The target was a DUF4843 domain-containing protein. Its binding site lay across a set of β-strands and the loops beside them, a surface where aromatic side chains sat among threonines and asparagines. The binder was a 63-residue minibinder that faced this site with two helices. All structures and binding effects described here were predicted by computation, and none was measured.

Target sequence: MNPYHLIFILLTSCVCISCRPVEDENNHNNITFYNGTGTALYIAQDTKYPDTTITDLGVLNQPKIYKVEAYSFNYEALSLHPHDTYEMTFKGYKGNKIIPSDTLMVFVFDAEKLEKRDSHVKYSLLVRYDLSLKDLQKNNWTLTYPPTESMKTIKMWPKIR

Starting binder sequence: MSRRERLRRVRRRFRRILASAFRISRKLFAEASSPEERREARIKARAMWINFMKFYIEELEEI

In the starting model, Ile17, Ser20, Ala21 and Ile24 of the binder's first helix and Met48 of its second gathered around target Phe73. The neighbouring target tyrosines Tyr34, Tyr71 and Tyr75 extended this aromatic patch. Each step changed the current lead, meaning the best binder up to that point, and was judged against it.

Step 1 made the change K27E in the first helix, where Lys27 had only grazed target Thr148. The predicted outcome was a large gain of affinity, and the variant became the current lead. The binder shifted on the target, with Glu27 resting against target Thr148, binder Ile24 reaching target Thr144, and binder Asn51 settling on target Tyr71. A side chain shorter than lysine and able to accept hydrogen bonds probably suited this hydroxyl-rich edge of the site.

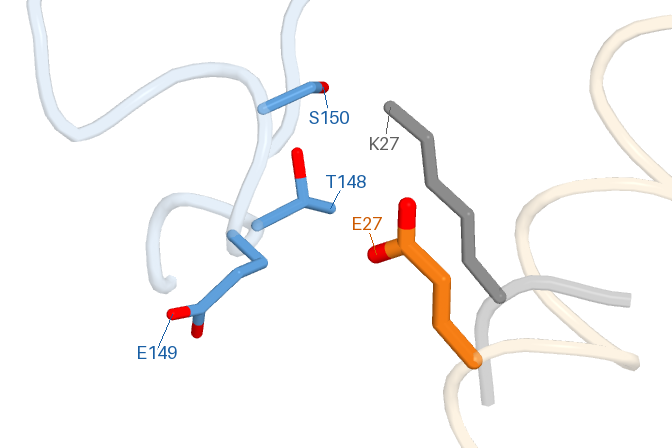
K27E is shown with the old side chain in gray, the new one in orange, and target Thr148, Glu149 and Ser150 in blue. Only one of the repeated predictions is pictured each time, with dashes for its possible hydrogen bonds; the text counts only contacts that most of the models share.

Step 2 introduced R8L early in the first helix, where Arg8 had no lasting contact with the target. The variant was predicted to perform on par with the current lead and was not kept. Leu8 was equally unengaged, which probably explained the result, although binder Glu27 picked up a hydrogen bond to the backbone of target Glu149.

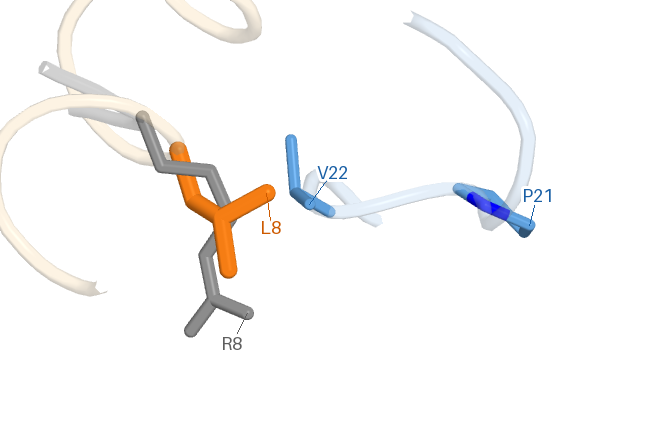
R8L is shown with target Pro21 and Val22.

Step 3 combined two first-helix changes, R8F/R23T. Arg8 had no regular partner, while Arg23 had hydrogen-bonded to the backbone of target Asn139. The resulting binder was expected to grip the target about as firmly as the current lead, which stayed in place. Neither new residue engaged the target, and in a shifted pose binder Ile24 left target Thr144. The hydrogen bond from Arg23 thus appeared dispensable.

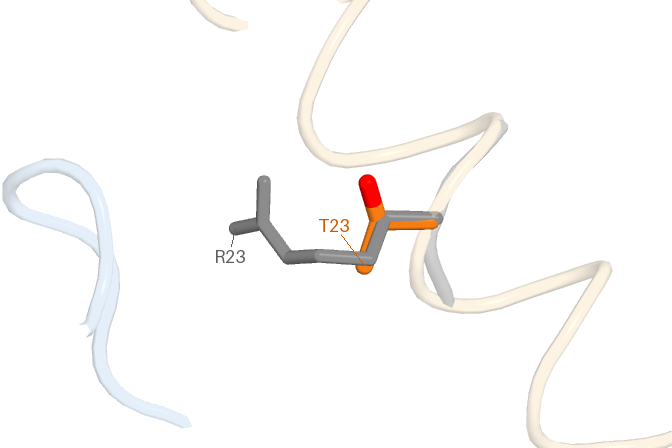
R23T is shown with the earlier binder superimposed on the new pose.

Step 4 made the change F55Q in the second helix, where Phe55 had lain against target Tyr75. Its computed effect was to strengthen binding greatly, and it was carried forward with K27E. The binder repositioned, and Gln55 both touched target Phe73 and hydrogen-bonded to its backbone. An amide can pair with exposed backbone groups of a strand, as a phenyl ring cannot, and this was the likely source of the gain.

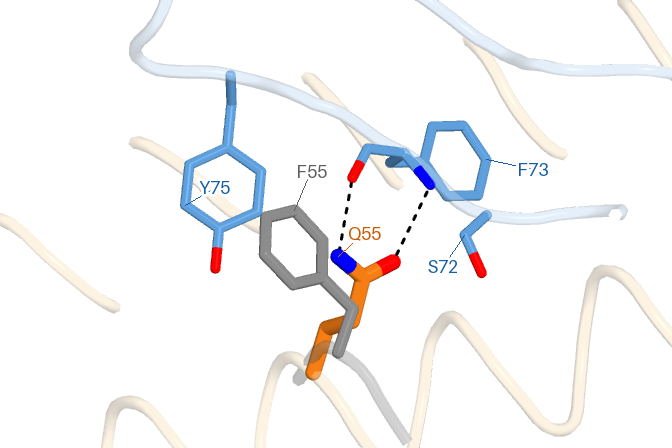
F55Q is shown beside target Ser72, Phe73 and Tyr75.

Step 5 tested R16V in the first helix, where Arg16 had formed a salt bridge with target Glu23. Applied to the current lead, the change was modelled as roughly neutral for binding and was set aside. Val16 only brushed target Thr32. Binder Ala21 and Arg23 gained contacts with target Phe73 and Asn140, respectively, while binder Phe14, Asn51 and Phe52 lost contacts around the aromatic patch. Either these effects offset one another or the salt bridge contributed little, as is common for ion pairs exposed to water.

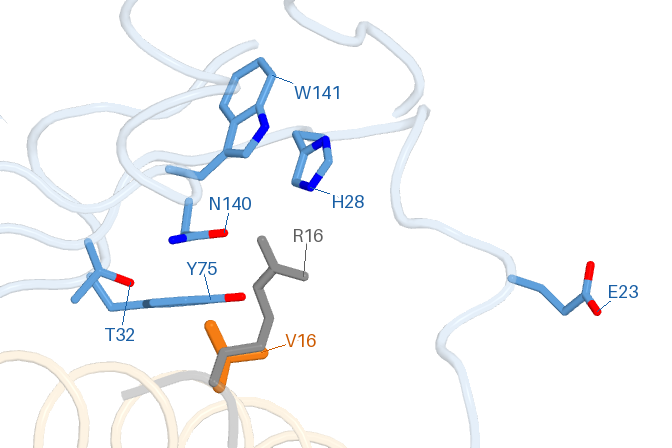
R16V is shown among target residues including Glu23, His28, Thr32 and Tyr75.

Step 6 placed A47R/M53L in the second helix. Ala47 had touched target Tyr71, and Met53 had made no persistent contact. Predicted affinity was conserved, and the pair was not adopted. Arg47 met the same tyrosine and Leu53 remained out of contact, so the longer side chain at position 47 seemed to offer nothing beyond what alanine supplied.

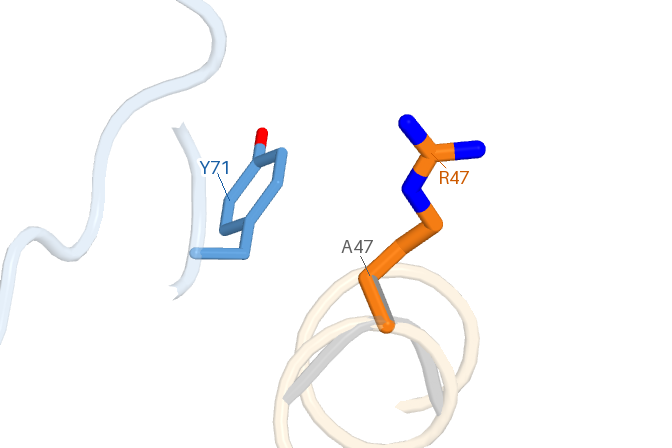
A47R is shown beside target Tyr71, with the earlier binder superimposed on the new pose.

Step 7 introduced F14Y/L18Y in the first helix, where Phe14 had rested on target Tyr75 and Leu18 had lacked a stable partner. The prediction was essentially no change in affinity, and the current lead stood. Tyr14 only skimmed target Tyr75, and Tyr18 found no partner. Binder Arg13 gained a hydrogen bond to target Tyr75 as binder Ile17 lost contact with that residue, and binder Ala21 met target Phe73 as binder Phe52 left it. These exchanges may have balanced out.

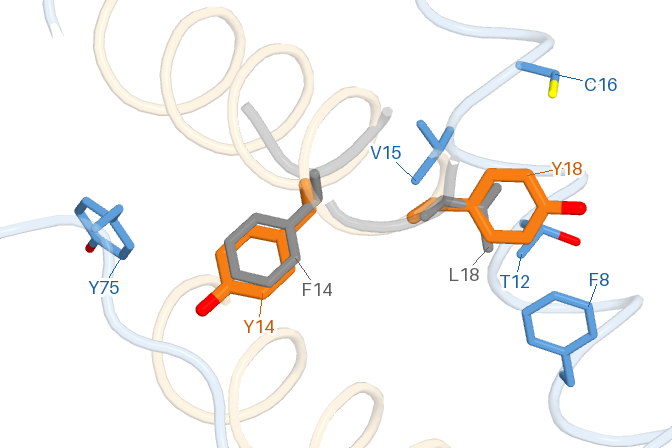
F14Y/L18Y is shown with target Phe8, Thr12, Val15, Cys16 and Tyr75.

Step 8 made the change Q55M, replacing the glutamine that lay against target Phe73 and hydrogen-bonded to its backbone. The variant was predicted to perform worse than the current lead, so Gln55 was retained. Met55 still touched target Phe73, and binder Ala21 joined it there, but the hydrogen bond was gone. Because methionine is close to glutamine in size, and phenylalanine had also been inferior, the amide seemed to be what this position needed.

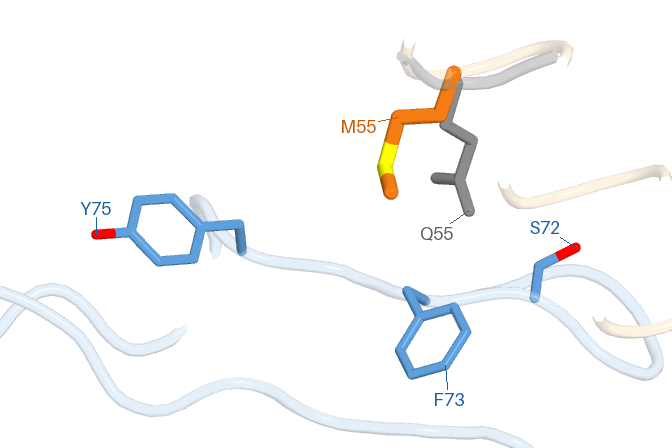
Q55M is shown beside target Ser72, Phe73 and Tyr75.

Step 9 tested L18F alone, at a first-helix position with no sustained target contact. It yielded a binder expected to hold the target about as firmly as the current lead, and it was not kept. Phe18 did not engage the target either, suggesting, as Tyr18 had, that a ring here found little to do.

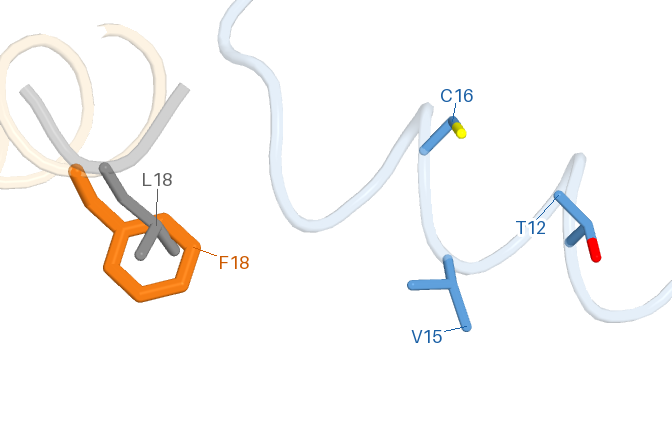
L18F is shown with target Thr12, Val15 and Cys16.

Step 10 introduced Y56I in the second helix, where Tyr56 had made no consistent contact with the target. The modelled effect was to weaken binding, and the change was dropped. Ile56 lightly touched target Ile7 and Leu10. Binder Phe14 lost its contact with target Tyr75, while binder Glu59 moved away from the like charge of target Glu76. These contacts did not clearly explain the loss, although an indirect role for Tyr56 in positioning the helices was possible.

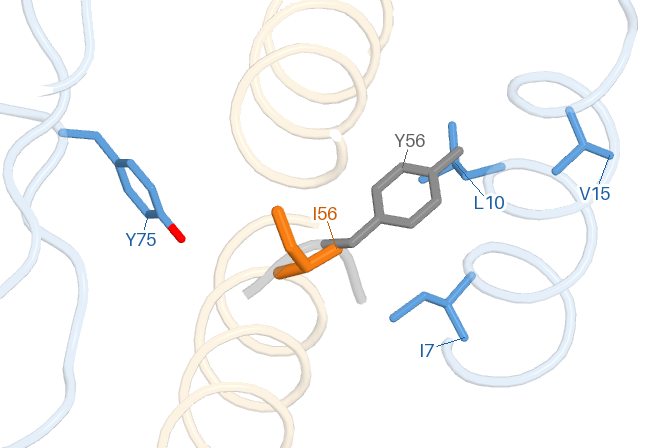
Y56I is shown with target Ile7, Leu10, Val15 and Tyr75.

Step 11 combined L18F/R23W in the first helix, replacing the unengaged Leu18 and the arginine bonded to the backbone of target Asn139. The pair was computed to be about neutral for binding, leaving the current lead unchanged. Phe18 again made no lasting contact, whereas Trp23 kept the hydrogen bond and spread over target Asn139, Asn140 and Thr142. In the altered pose, binder Arg16 and Ser20 gained contacts while binder Phe14, Lys44 and Asn51 lost some, which may have cancelled any benefit of the larger ring.

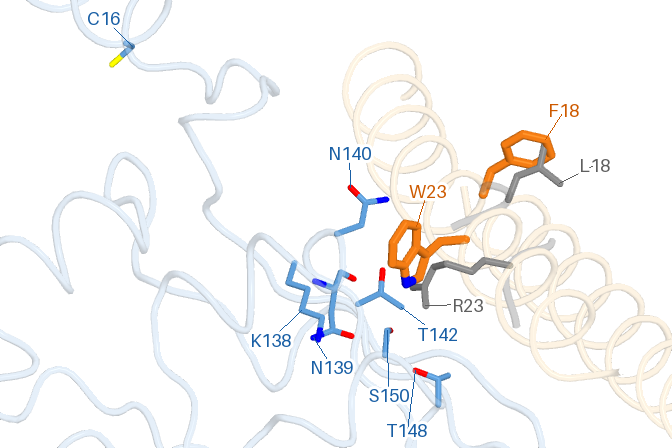
L18F/R23W is shown with target residues including Cys16, Asn139, Asn140 and Thr142.

Step 12 made the change I17M in the first helix, where Ile17 had sat against both Phe73 and Tyr75 of the target. Predicted affinity was compromised, and isoleucine was retained. Met17 reached the same rings, and binder Arg16 even gained a hydrogen bond to the backbone of target Asn30, so the contacts alone did not account for the result. The branched, less flexible isoleucine may have fitted the rings more closely, or at a smaller entropic cost.

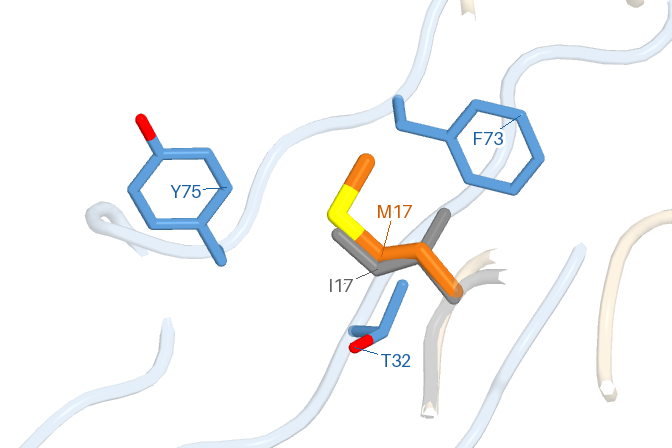
I17M is shown with target Thr32, Phe73 and Tyr75, the earlier binder being superimposed on the new pose.

Step 13 introduced R13K/L28M in the first helix. Arg13 had leaned on target Tyr75, and Leu28 had no regular target partner. The predicted outcome was a gain of affinity, and both changes entered the current lead. Lys13 stayed on target Tyr75 and added a salt bridge to target Glu76, while Met28 remained out of contact. Binder Arg16, Ser20 and Ala21 gained contacts with target Tyr75, Thr32 and Phe73, respectively, and binder Phe14, Lys44 and Asn51 gave some up. The salt bridge was a plausible contributor, but neither change was tested alone, so credit could not be assigned.

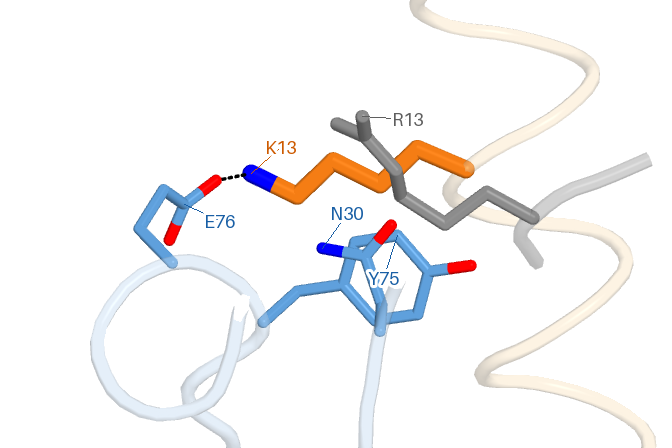
R13K is shown with target Asn30, Tyr75 and Glu76.

Step 14 tested R15T in the first helix, where Arg15 had stretched along target Cys19, Arg20 and Pro21. In the prediction the variant performed on par with the current lead, and it was not adopted. Thr15 made only glancing contact with target Val15 and Cys19, implying that the arginine's contacts outside the aromatic patch were worth little.

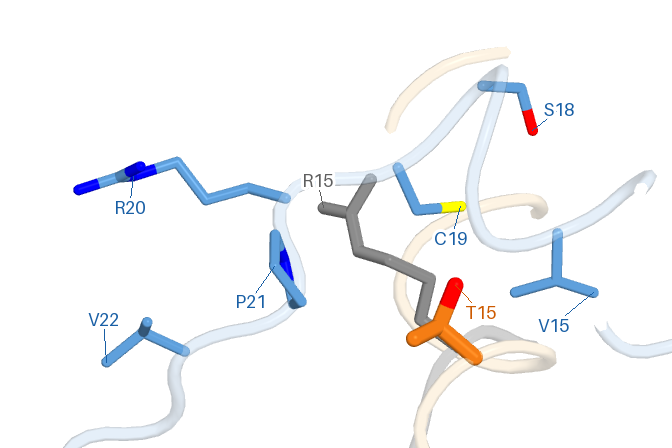
R15T is shown with target residues including Val15, Cys19, Arg20 and Pro21.

Step 15 made the change E27Q. By this stage Glu27 lay against target Thr148 and hydrogen-bonded to its side chain, as well as to the side chain and backbone of target Ser150. The variant was expected to grip about as firmly as the current lead, and Glu27 stayed. Gln27 still touched target Thr148 and bonded to target Ser150. Elsewhere, binder Asn51 regained a bond to the backbone of target Ala70, and binder Arg23 released target Lys138 and Asn139. Hydrogen bonding therefore seemed more important than negative charge at position 27.

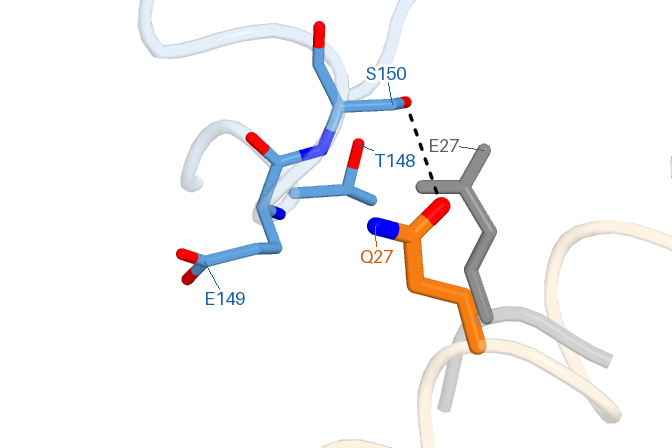
E27Q is shown beside target Thr148, Glu149 and Ser150.

Step 16 changed both helices with R23Q/A47K. Arg23 had bonded to the backbone of target Lys138 and Asn139 and lain along target Asn139 and Asn140, while Ala47 had touched target Tyr71. Computed affinity was conserved, and the pair was not kept. Gln23 hydrogen-bonded to target Asn140 and the Asn139 backbone, and Lys47 stayed on target Tyr71. The pose shifted, and binder Arg15 left target Cys19 and Pro21. Both changed positions again appeared tolerant of quite different side chains.

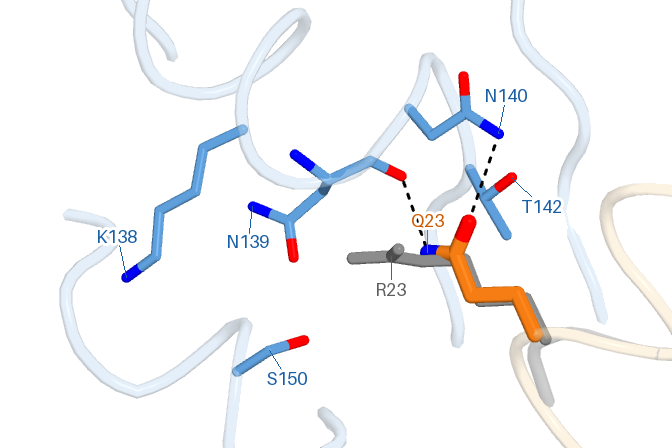
R23Q is shown with target Lys138, Asn139, Asn140, Thr142 and Ser150.

The best design overall was the lead from step 13, which carried R13K/K27E/L28M/F55Q. It was predicted to bind far better than the starting binder, and its interface was modelled with confidence.

Final binder sequence: MSRRERLRRVRRKFRRILASAFRISREMFAEASSPEERREARIKARAMWINFMKQYIEELEEI

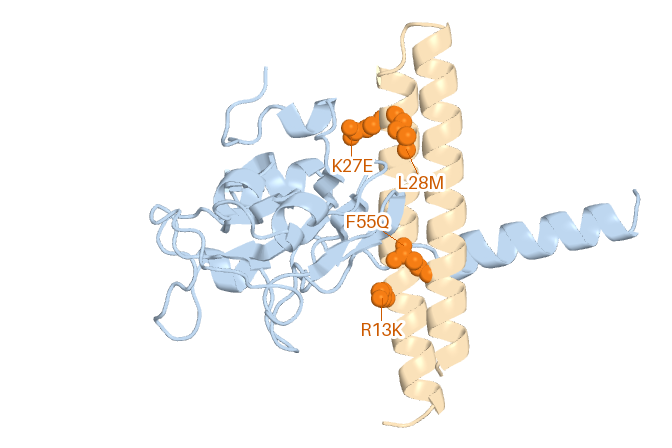
The whole final complex is shown with the target in pale blue, the binder in pale orange, and the side chains that differ from the start as orange spheres.

Taken together, the predictions favored a binder with a nonpolar centre bordered by well-placed hydrogen bonds. Binder Ile17, Ala21, Ile24, Met48 and Phe52 covered target Phe73 and the adjacent tyrosines, and at position 17, the only one of these varied, isoleucine was preferred to methionine. The largest predicted gains came from glutamine at position 55, bonding to the backbone of target Phe73, and glutamate at position 27, facing target Thr148 and Ser150, where glutamine served about equally well. Binder Lys13, near target Glu76, was favored when introduced together with Met28.

The predictions argued against lysine at binder position 27, against phenylalanine or methionine at position 55, and against replacing binder Tyr56 with isoleucine, even though that tyrosine had no stable target contact. Binder positions 8, 14, 15, 16, 18, 23, 47 and 53 accepted the substitutions tried, several of them only in pairs, but neither added bulk nor extra contacts there improved predicted affinity.